Scientist: The target is a tail protein, with this sequence: MTFETIINTANARATALGKTLIFGDTAVQNVAANELSEDFFTLDVTTGSYTDTNVPGSSAYTVVIRCMGTSAYMRDDGLEIATLIRTDRLLHEMLKSFICGYEIGSLRIAKVQNQYDTIKSGWEATFDVYKYGA

The starting design is a 63-residue minibinder: SEEDFSEEEQFLLDLAEDMAKEDPEGAVRAKRLLKSMGNEDLFEAFMDYVREDLGDEYEEVLQ

In silico complex, binder last:
Amino acid sequence: MTFETIINTANARATALGKTLIFGDTAVQNVAANELSEDFFTLDVTTGSYTDTNVPGSSAYTVVIRCMGTSAYMRDDGLEIATLIRTDRLLHEMLKSFICGYEIGSLRIAKVQNQYDTIKSGWEATFDVYKYGA
Amino acid sequence: SEEDFSEEEQFLLDLAEDMAKEDPEGAVRAKRLLKSMGNEDLFEAFMDYVREDLGDEYEEVLQ
Repeated sequence: MTFETIINTANARATALGKTLIFGDTAVQNVAANELSEDFFTLDVTTGSYTDTNVPGSSAYTVVIRCMGTSAYMRDDGLEIATLIRTDRLLHEMLKSFICGYEIGSLRIAKVQNQYDTIKSGWEATFDVYKYGA
Repeated sequence: SEEDFSEEEQFLLDLAEDMAKEDPEGAVRAKRLLKSMGNEDLFEAFMDYVREDLGDEYEEVLQ
């Protein structure tokens, strides 16, 4: 699995769900979030290590995906809960593209609230994707 | 309830159940995913869902 394939997988699923995908770290995400009023995905990919393989030249990618929406954190519990439920369901659909299509490991989920200058809330998934047939 | 899951654990359980109800292959993948995380209560909650709520085509998953 290549870096480009990871990006293409996430892009394809975001498009199928009718959502924007922002590729980049938190600084890029913050800038891009300024222009978004609807729910969106973020993707950040870093190079892994040989720890999960005994094949020389093999690597793993660490993939961080968020689904984020407009936050009402501490202002309106009902609206905040609705955003968290909505982004939860969207992130589920995104994660299926990786879990069902590839070998993944170390999946961790975190709720992330009150993020970015535009104040977004949602969910973050972090997992490893292993090169197969490198 | 018998198990009080954190919001993150409930996310994972909901994801696993959603994968499983789509088809038995999804249930096998979800079982593997949850087993790898080492959370025995979450894993058993998922297995109870499969056992109690899904049909006979899921026998492989229960093994």

How does it sit?

Colleague: Every structure and outcome here reflects a computational prediction of the interface, not an experiment. The binder's first helix does most of the touching. Its Phe11 nestles among the target's Asp88, Leu91, His92, Leu95, Ile109 and Trp123, with binder Leu12, Leu15 and Met19 extending the nonpolar face. Binder Glu7 and Glu22 form salt bridges with target Lys111 and Lys96. From the second helix, Arg29 meets target Cys100, while Leu33 and Met37 meet target Leu107.

Scientist: What about a mutant with E8R and D14F? Binder Glu8 touches target Ile109 and Ala110 and hydrogen-bonds to the Lys111 backbone. Binder Asp14 lies near the target's similarly charged Asp88.

Colleague: The pair is expected to hurt badly, and no reliable pose emerges. Losing the backbone bond may outweigh any relief of charge repulsion, though either swap could be responsible.

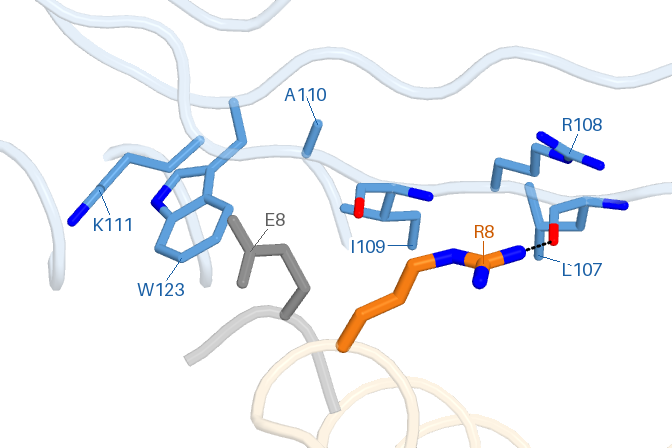
E8R near target Ile109, Ala110 and Lys111, with the old side chain gray, the new one orange and target residues blue. The close-ups each come from a single predicted structure, whose polar contacts are dashed; the discussion ignores those that don't recur across predictions.

Scientist: And D18Q with L33Y? Binder Asp18 sits near the target's acidic Glu93, and Leu33 rests on target Leu107.

Colleague: That is computed to be strongly unfavorable, leaving the binder's placement uncertain. Tyrosine may be too bulky for leucine's spot, but its effect isn't separated from that of D18Q.

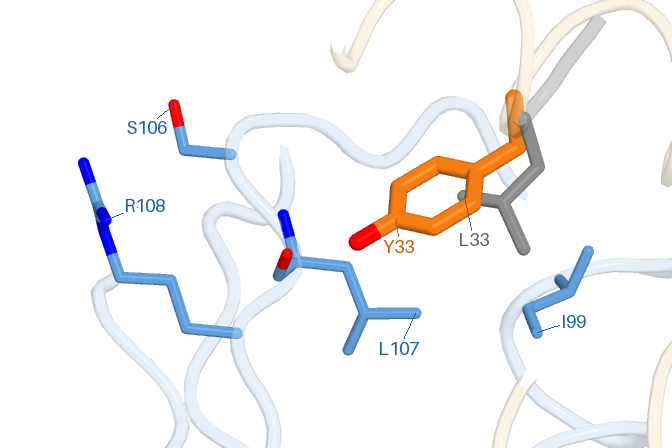
L33Y laid onto the earlier design's pose, near target Ile99 and Leu107.

Scientist: Take E8S, K35R, F43L and V61A. Only Glu8 has steady contacts, along the target's Ile109 strand. The others lie in the binder's second helix, third helix and a loop.

Colleague: Together they are expected to hurt. With no dependable structure, contacts can't tell us which swap matters.

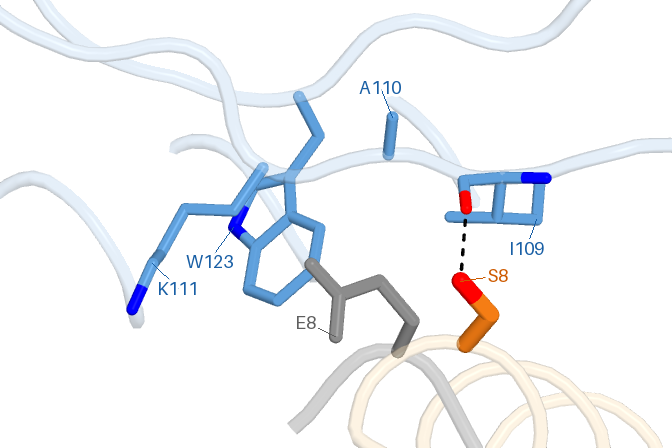
E8S beside target Ile109, Ala110 and Lys111.

Scientist: What does E8N do alone, replacing the glutamate that bonds to the target's Lys111 backbone?

Colleague: It is computed to be unfavorable, and the pose becomes doubtful. Asparagine can form hydrogen bonds, but perhaps its shape doesn't present them well to this strand.

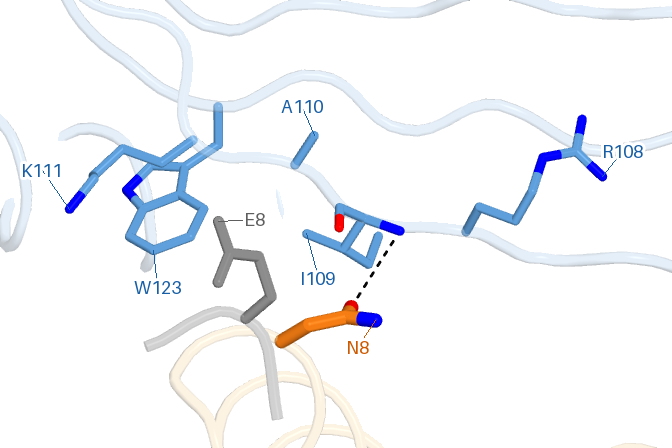
E8N alongside the target stretch from Arg108 to Lys111.

Scientist: Suppose the charges stay, with E8D and E22D. Binder Glu8 meets that strand, and Glu22 pairs with target Lys96.

Colleague: Shortening both is expected to hurt, so the start remains the best design so far. No clear pose results. Aspartate is one carbon shorter than glutamate, which suggests that geometry matters at one or both sites.

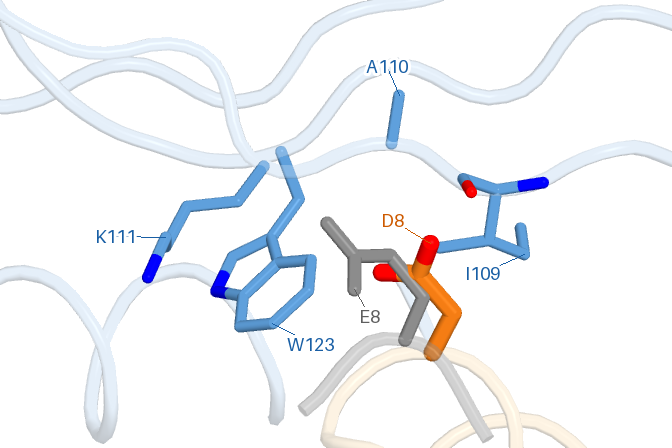
E8D near target Ile109 and Lys111.

Scientist: How about E17R in the first helix and S36N in the second? Neither original residue steadily touches the target.

Colleague: These are expected to help greatly, and both carry forward. The new residues make no steady contact either. Elsewhere, binder Glu8 gains a salt bridge with target Arg108 and a hydrogen bond to the Ile109 backbone. Binder Asp14 no longer sits close to target Asp88, and Phe11 loses a backbone hydrogen bond to target His92. Making this acidic binder less negative may let it settle differently, but the contacts don't establish a cause.

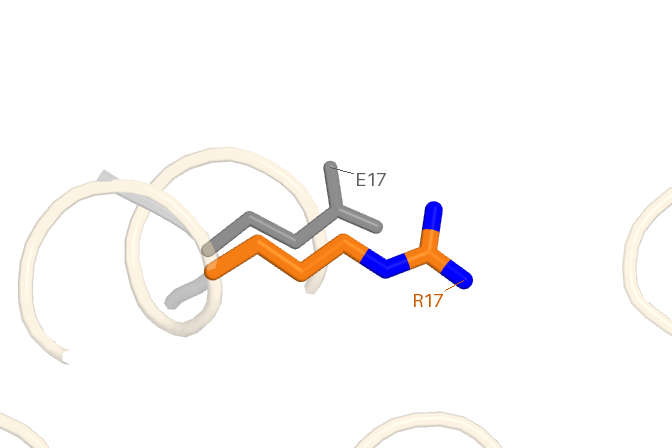
E17R, with no target residue close enough to be drawn.

Scientist: On that background, what of E8Y and L33W? Glu8 now engages target Arg108 and Ile109, while Leu33 lies against target Leu107.

Colleague: The combination is computed to be highly unfavorable, with no trustworthy pose. Tyrosine cannot keep the salt bridge, and either large ring might crowd the target.

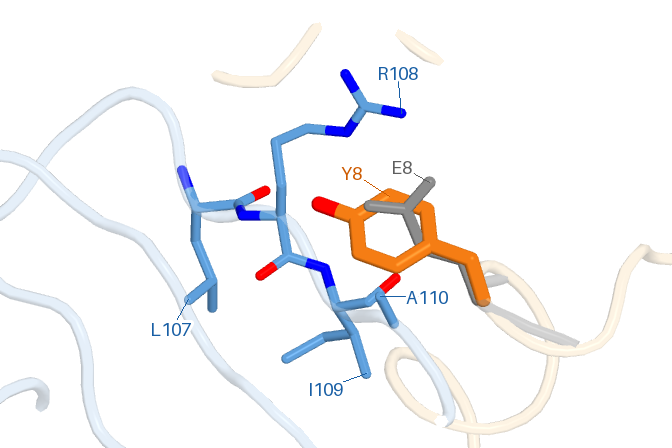
E8Y laid onto the earlier design's pose, beside target Arg108 and Ile109.

Scientist: And L12I? That first-helix leucine touches target Leu107 and Ile109.

Colleague: This swap is expected to help, and it joins the best design so far. Isoleucine keeps the same partners. Meanwhile, binder Leu15 gains contact with target Ile99, Glu22 leans against target Lys96, and Arg32 forms a salt bridge with target Glu103. Branching closer to the backbone may subtly adjust how both helices sit.

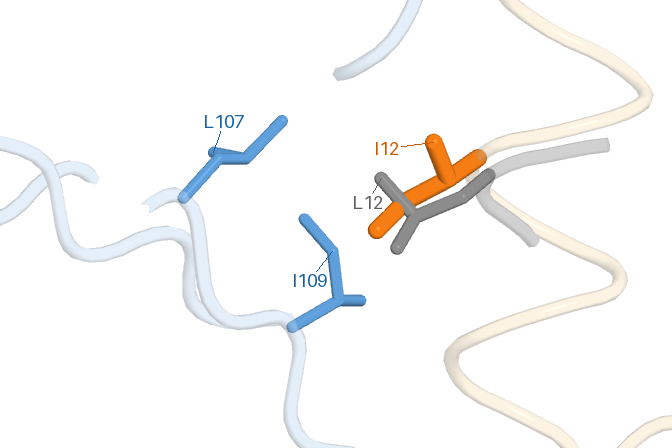
L12I with target Leu107 and Ile109.

Scientist: What happens with E8D and L33F? Glu8 still engages target Arg108 and Ile109, and Leu33 now lies among target Ile99, Ile104 and Leu107.

Colleague: They are expected to hurt severely, and the binder can't be placed with confidence. Aspartate may misposition the charge, or phenylalanine may fit the nonpolar patch poorly despite being hydrophobic.

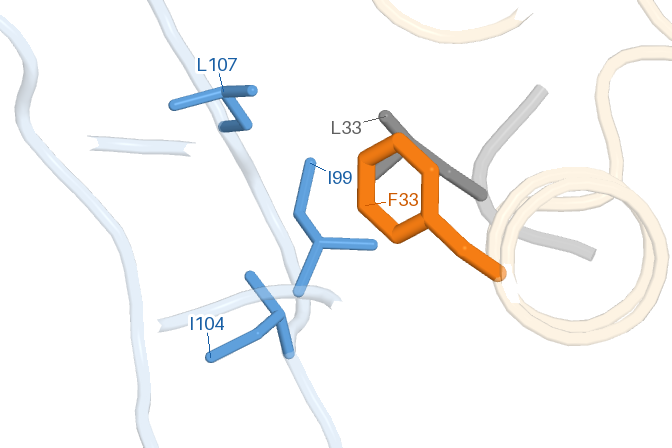
L33F near target Ile99, Ile104 and Leu107.

Scientist: Consider E8S with R29A. Glu8 has those same strand contacts, and binder Arg29 touches target Cys100.

Colleague: The mutant is computed to be roughly neutral, so it isn't kept. Ser8 lacks the salt bridge but still touches target Ile109 and bonds to its backbone. Ala29 meets target Ile99 and Cys100. Binder Asn36 gains a hydrogen bond to the target's Ile104 backbone, while Glu22 stops leaning on target Lys96. The gains and losses plausibly cancel.

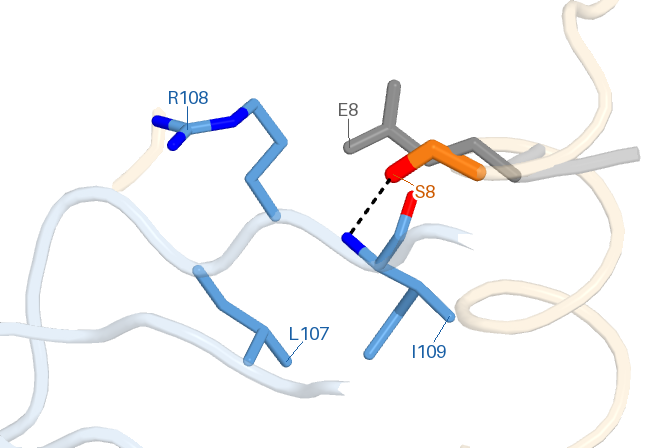
E8S beside target Leu107, Arg108 and Ile109.

Scientist: What if R29A comes with A16L? Arg29 touches target Cys100, while Ala16, in the first helix, has no steady partner.

Colleague: That pairing is computed to be favorable and becomes the best design so far. Leu16 just grazes target Ile99, and Ala29 again meets target Ile99 and Cys100. The changes at binder Asn36 and Glu22 recur too. More nonpolar surface around target Ile99 may be the benefit, although neither swap appears alone.

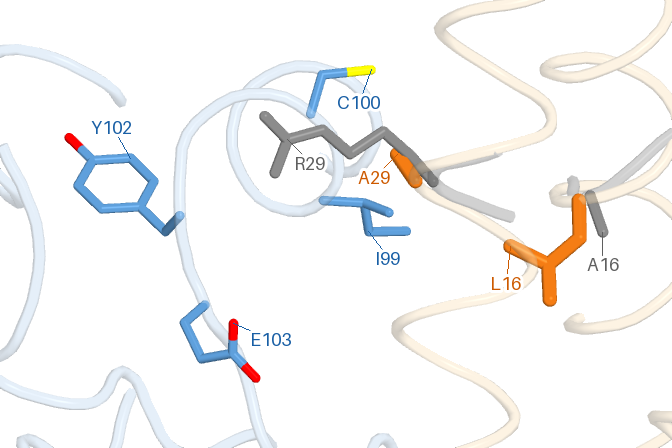
R29A and A16L near target Ile99, Cys100, Tyr102 and Glu103.

Scientist: How do E8S, E9Q, A29Y and N39D fare? Glu8 engages target Arg108 and Ile109, and Ala29 touches target Ile99 and Cys100. Binder Glu9 and the loop residue Asn39 lack steady contacts.

Colleague: The set is expected to help, and all four carry forward. Ser8 keeps the backbone bond to target Ile109, Tyr29 lies against target Ile99 and Cys100, and Gln9 and Asp39 find no steady partners. Binder Arg32 gains a hydrogen bond to the target's Tyr102 backbone, and Asn36 reaches target Tyr130. The second helix may sit more snugly, but no single swap can take the credit.

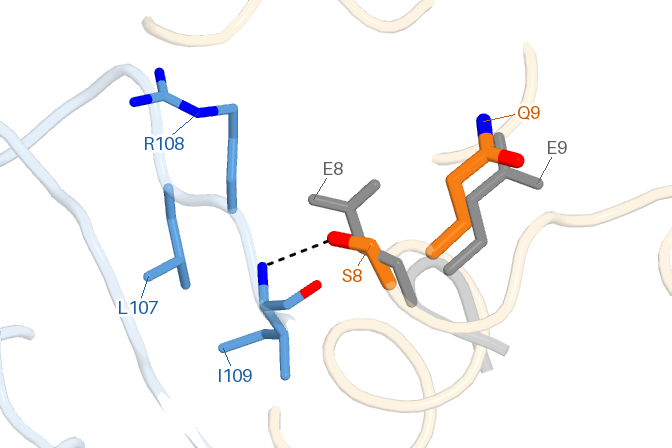
E8S and E9Q near target Leu107, Arg108 and Ile109.

Scientist: What about S8L, L15S, M19Y and L33I? Ser8 bonds to target Ile109, and Leu15 touches target His92, Leu95, Lys96 and Ile99. Met19 shares those last two partners, and Leu33 meets target Ile99, Ile104 and Leu107.

Colleague: This mutant is computed to be very unfavorable, with no convincing pose. Leucine's side chain cannot make serine's hydrogen bond, and Ser15 gives up much nonpolar surface. Either could matter, as could the altered shapes at binder positions 19 and 33.

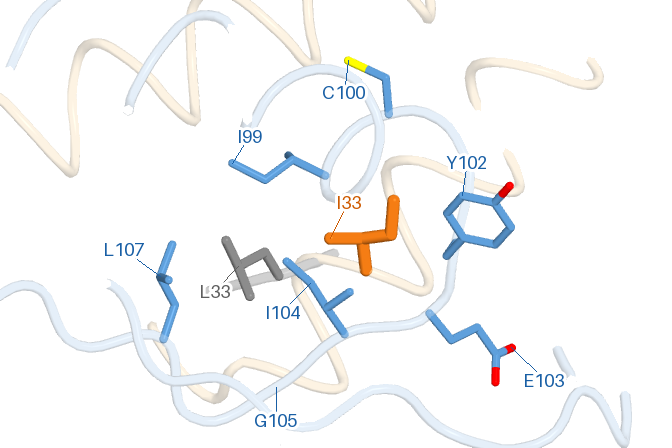
L33I with target residues including Ile99, Ile104 and Leu107.

Scientist: And E7G, I12V, D14N and D18Q, all in the first helix? Glu7 pairs with target Lys111 and touches Trp123, and Ile12 meets target Leu107 and Ile109. Asp14 brushes target His92, and Asp18 now pairs with target Arg89.

Colleague: They are expected to hurt a great deal, and the binding arrangement is unresolved. Possible causes include removing the charges behind those salt bridges, trimming a packed side chain, and loosening the helix with glycine.

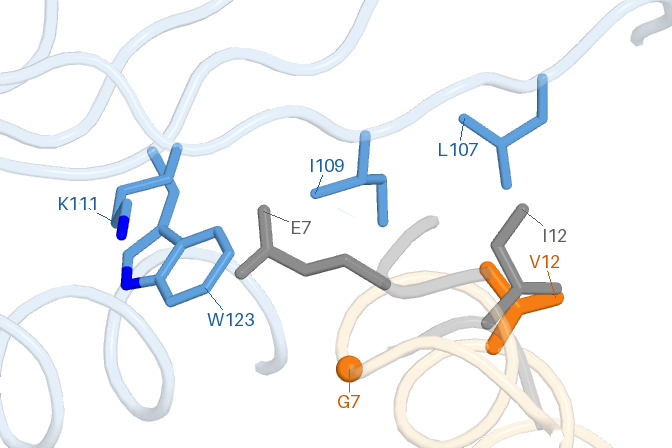
I12V and E7G near target Leu107, Ile109, Lys111 and Trp123.

Scientist: What of F11W, D18L, Y29F and L33M? Phe11 sits among target Asp88, Leu91, His92, Ile109 and Trp123, and Asp18 pairs with target Arg89. Tyr29 covers target Ile99 and Cys100, and Leu33 occupies its nonpolar patch.

Colleague: Collectively they are computed to be strongly unfavorable, and no firm pose is predicted. Tryptophan may overfill phenylalanine's site, and Leu18 cannot form a salt bridge, but the individual effects are unknown.

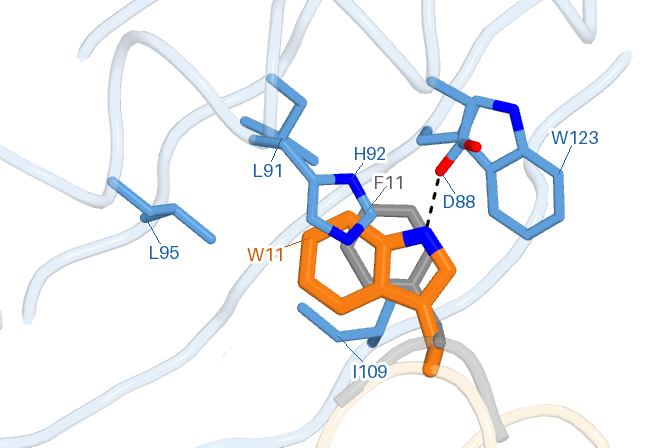
F11W among target Leu91, His92, Leu95, Ile109 and Trp123.

Scientist: How about M19W with R32H? Met19 rests on target Lys96 and Ile99. Arg32 bonds to the target's Tyr102 backbone and touches its Glu103.

Colleague: These swaps are expected to hurt greatly, leaving the pose in doubt. Histidine may lack arginine's reach, or rigid tryptophan may not fit where flexible methionine does.

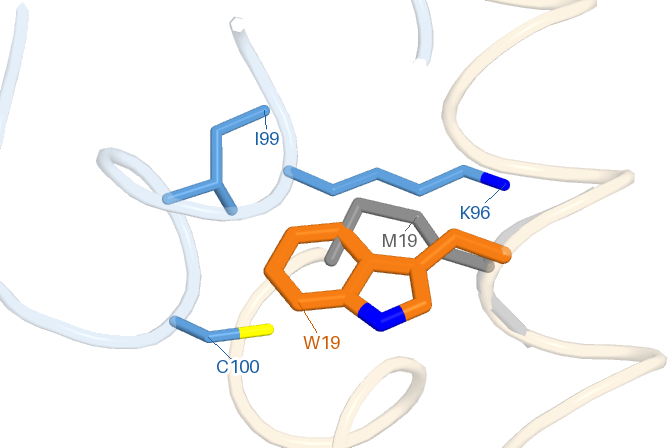
M19W laid onto the earlier design's pose, near target Lys96, Ile99 and Cys100.

Scientist: Which design comes out best overall?

Colleague: The one carrying E8S, E9Q, L12I, A16L, E17R, R29Y, S36N and N39D. It is computed to be far more favorable than the start, and its interface is predicted with confidence: SEEDFSESQQFILDLLRDMAKEDPEGAVYAKRLLKNMGDEDLFEAFMDYVREDLGDEYEEVLQ

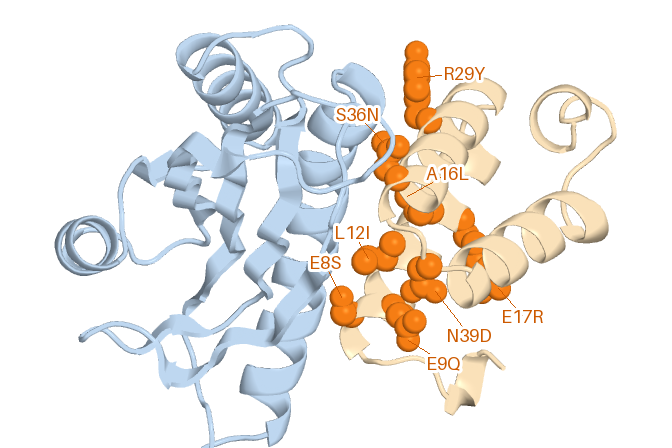
The whole final complex, with the target pale blue, the binder pale orange and side chains that differ from the start as orange spheres.

Scientist: So what does this target want from a binder?

Colleague: The predictions favor two helices with a closely fitted nonpolar face. On the first, Phe11 sits by target Leu91, His92 and Trp123, Ile12 meets target Leu107 and Ile109, and Leu15 and Met19 cover target Lys96 and Ile99. On the second, Tyr29 and Leu33 cover target Ile99, Cys100, Ile104 and Leu107. Only Ile12 has its benefit isolated.

Around that face they favor complementary charges, with binder Glu7, Asp18 and Glu22 opposite target Lys111, Arg89 and Lys96. They also favor polar side chains that bond to the target's backbone: serine or glutamate at position 8, arginine at 32 and asparagine at 36. Positions without direct contacts deserve attention too, since the largest predicted gain comes from E17R with S36N.

They argue against asparagine at binder position 8. More tentatively, because those swaps come in groups, they discourage aspartate or bulky residues there, larger rings at 11 or 19, removing the paired acids, and replacing Leu33.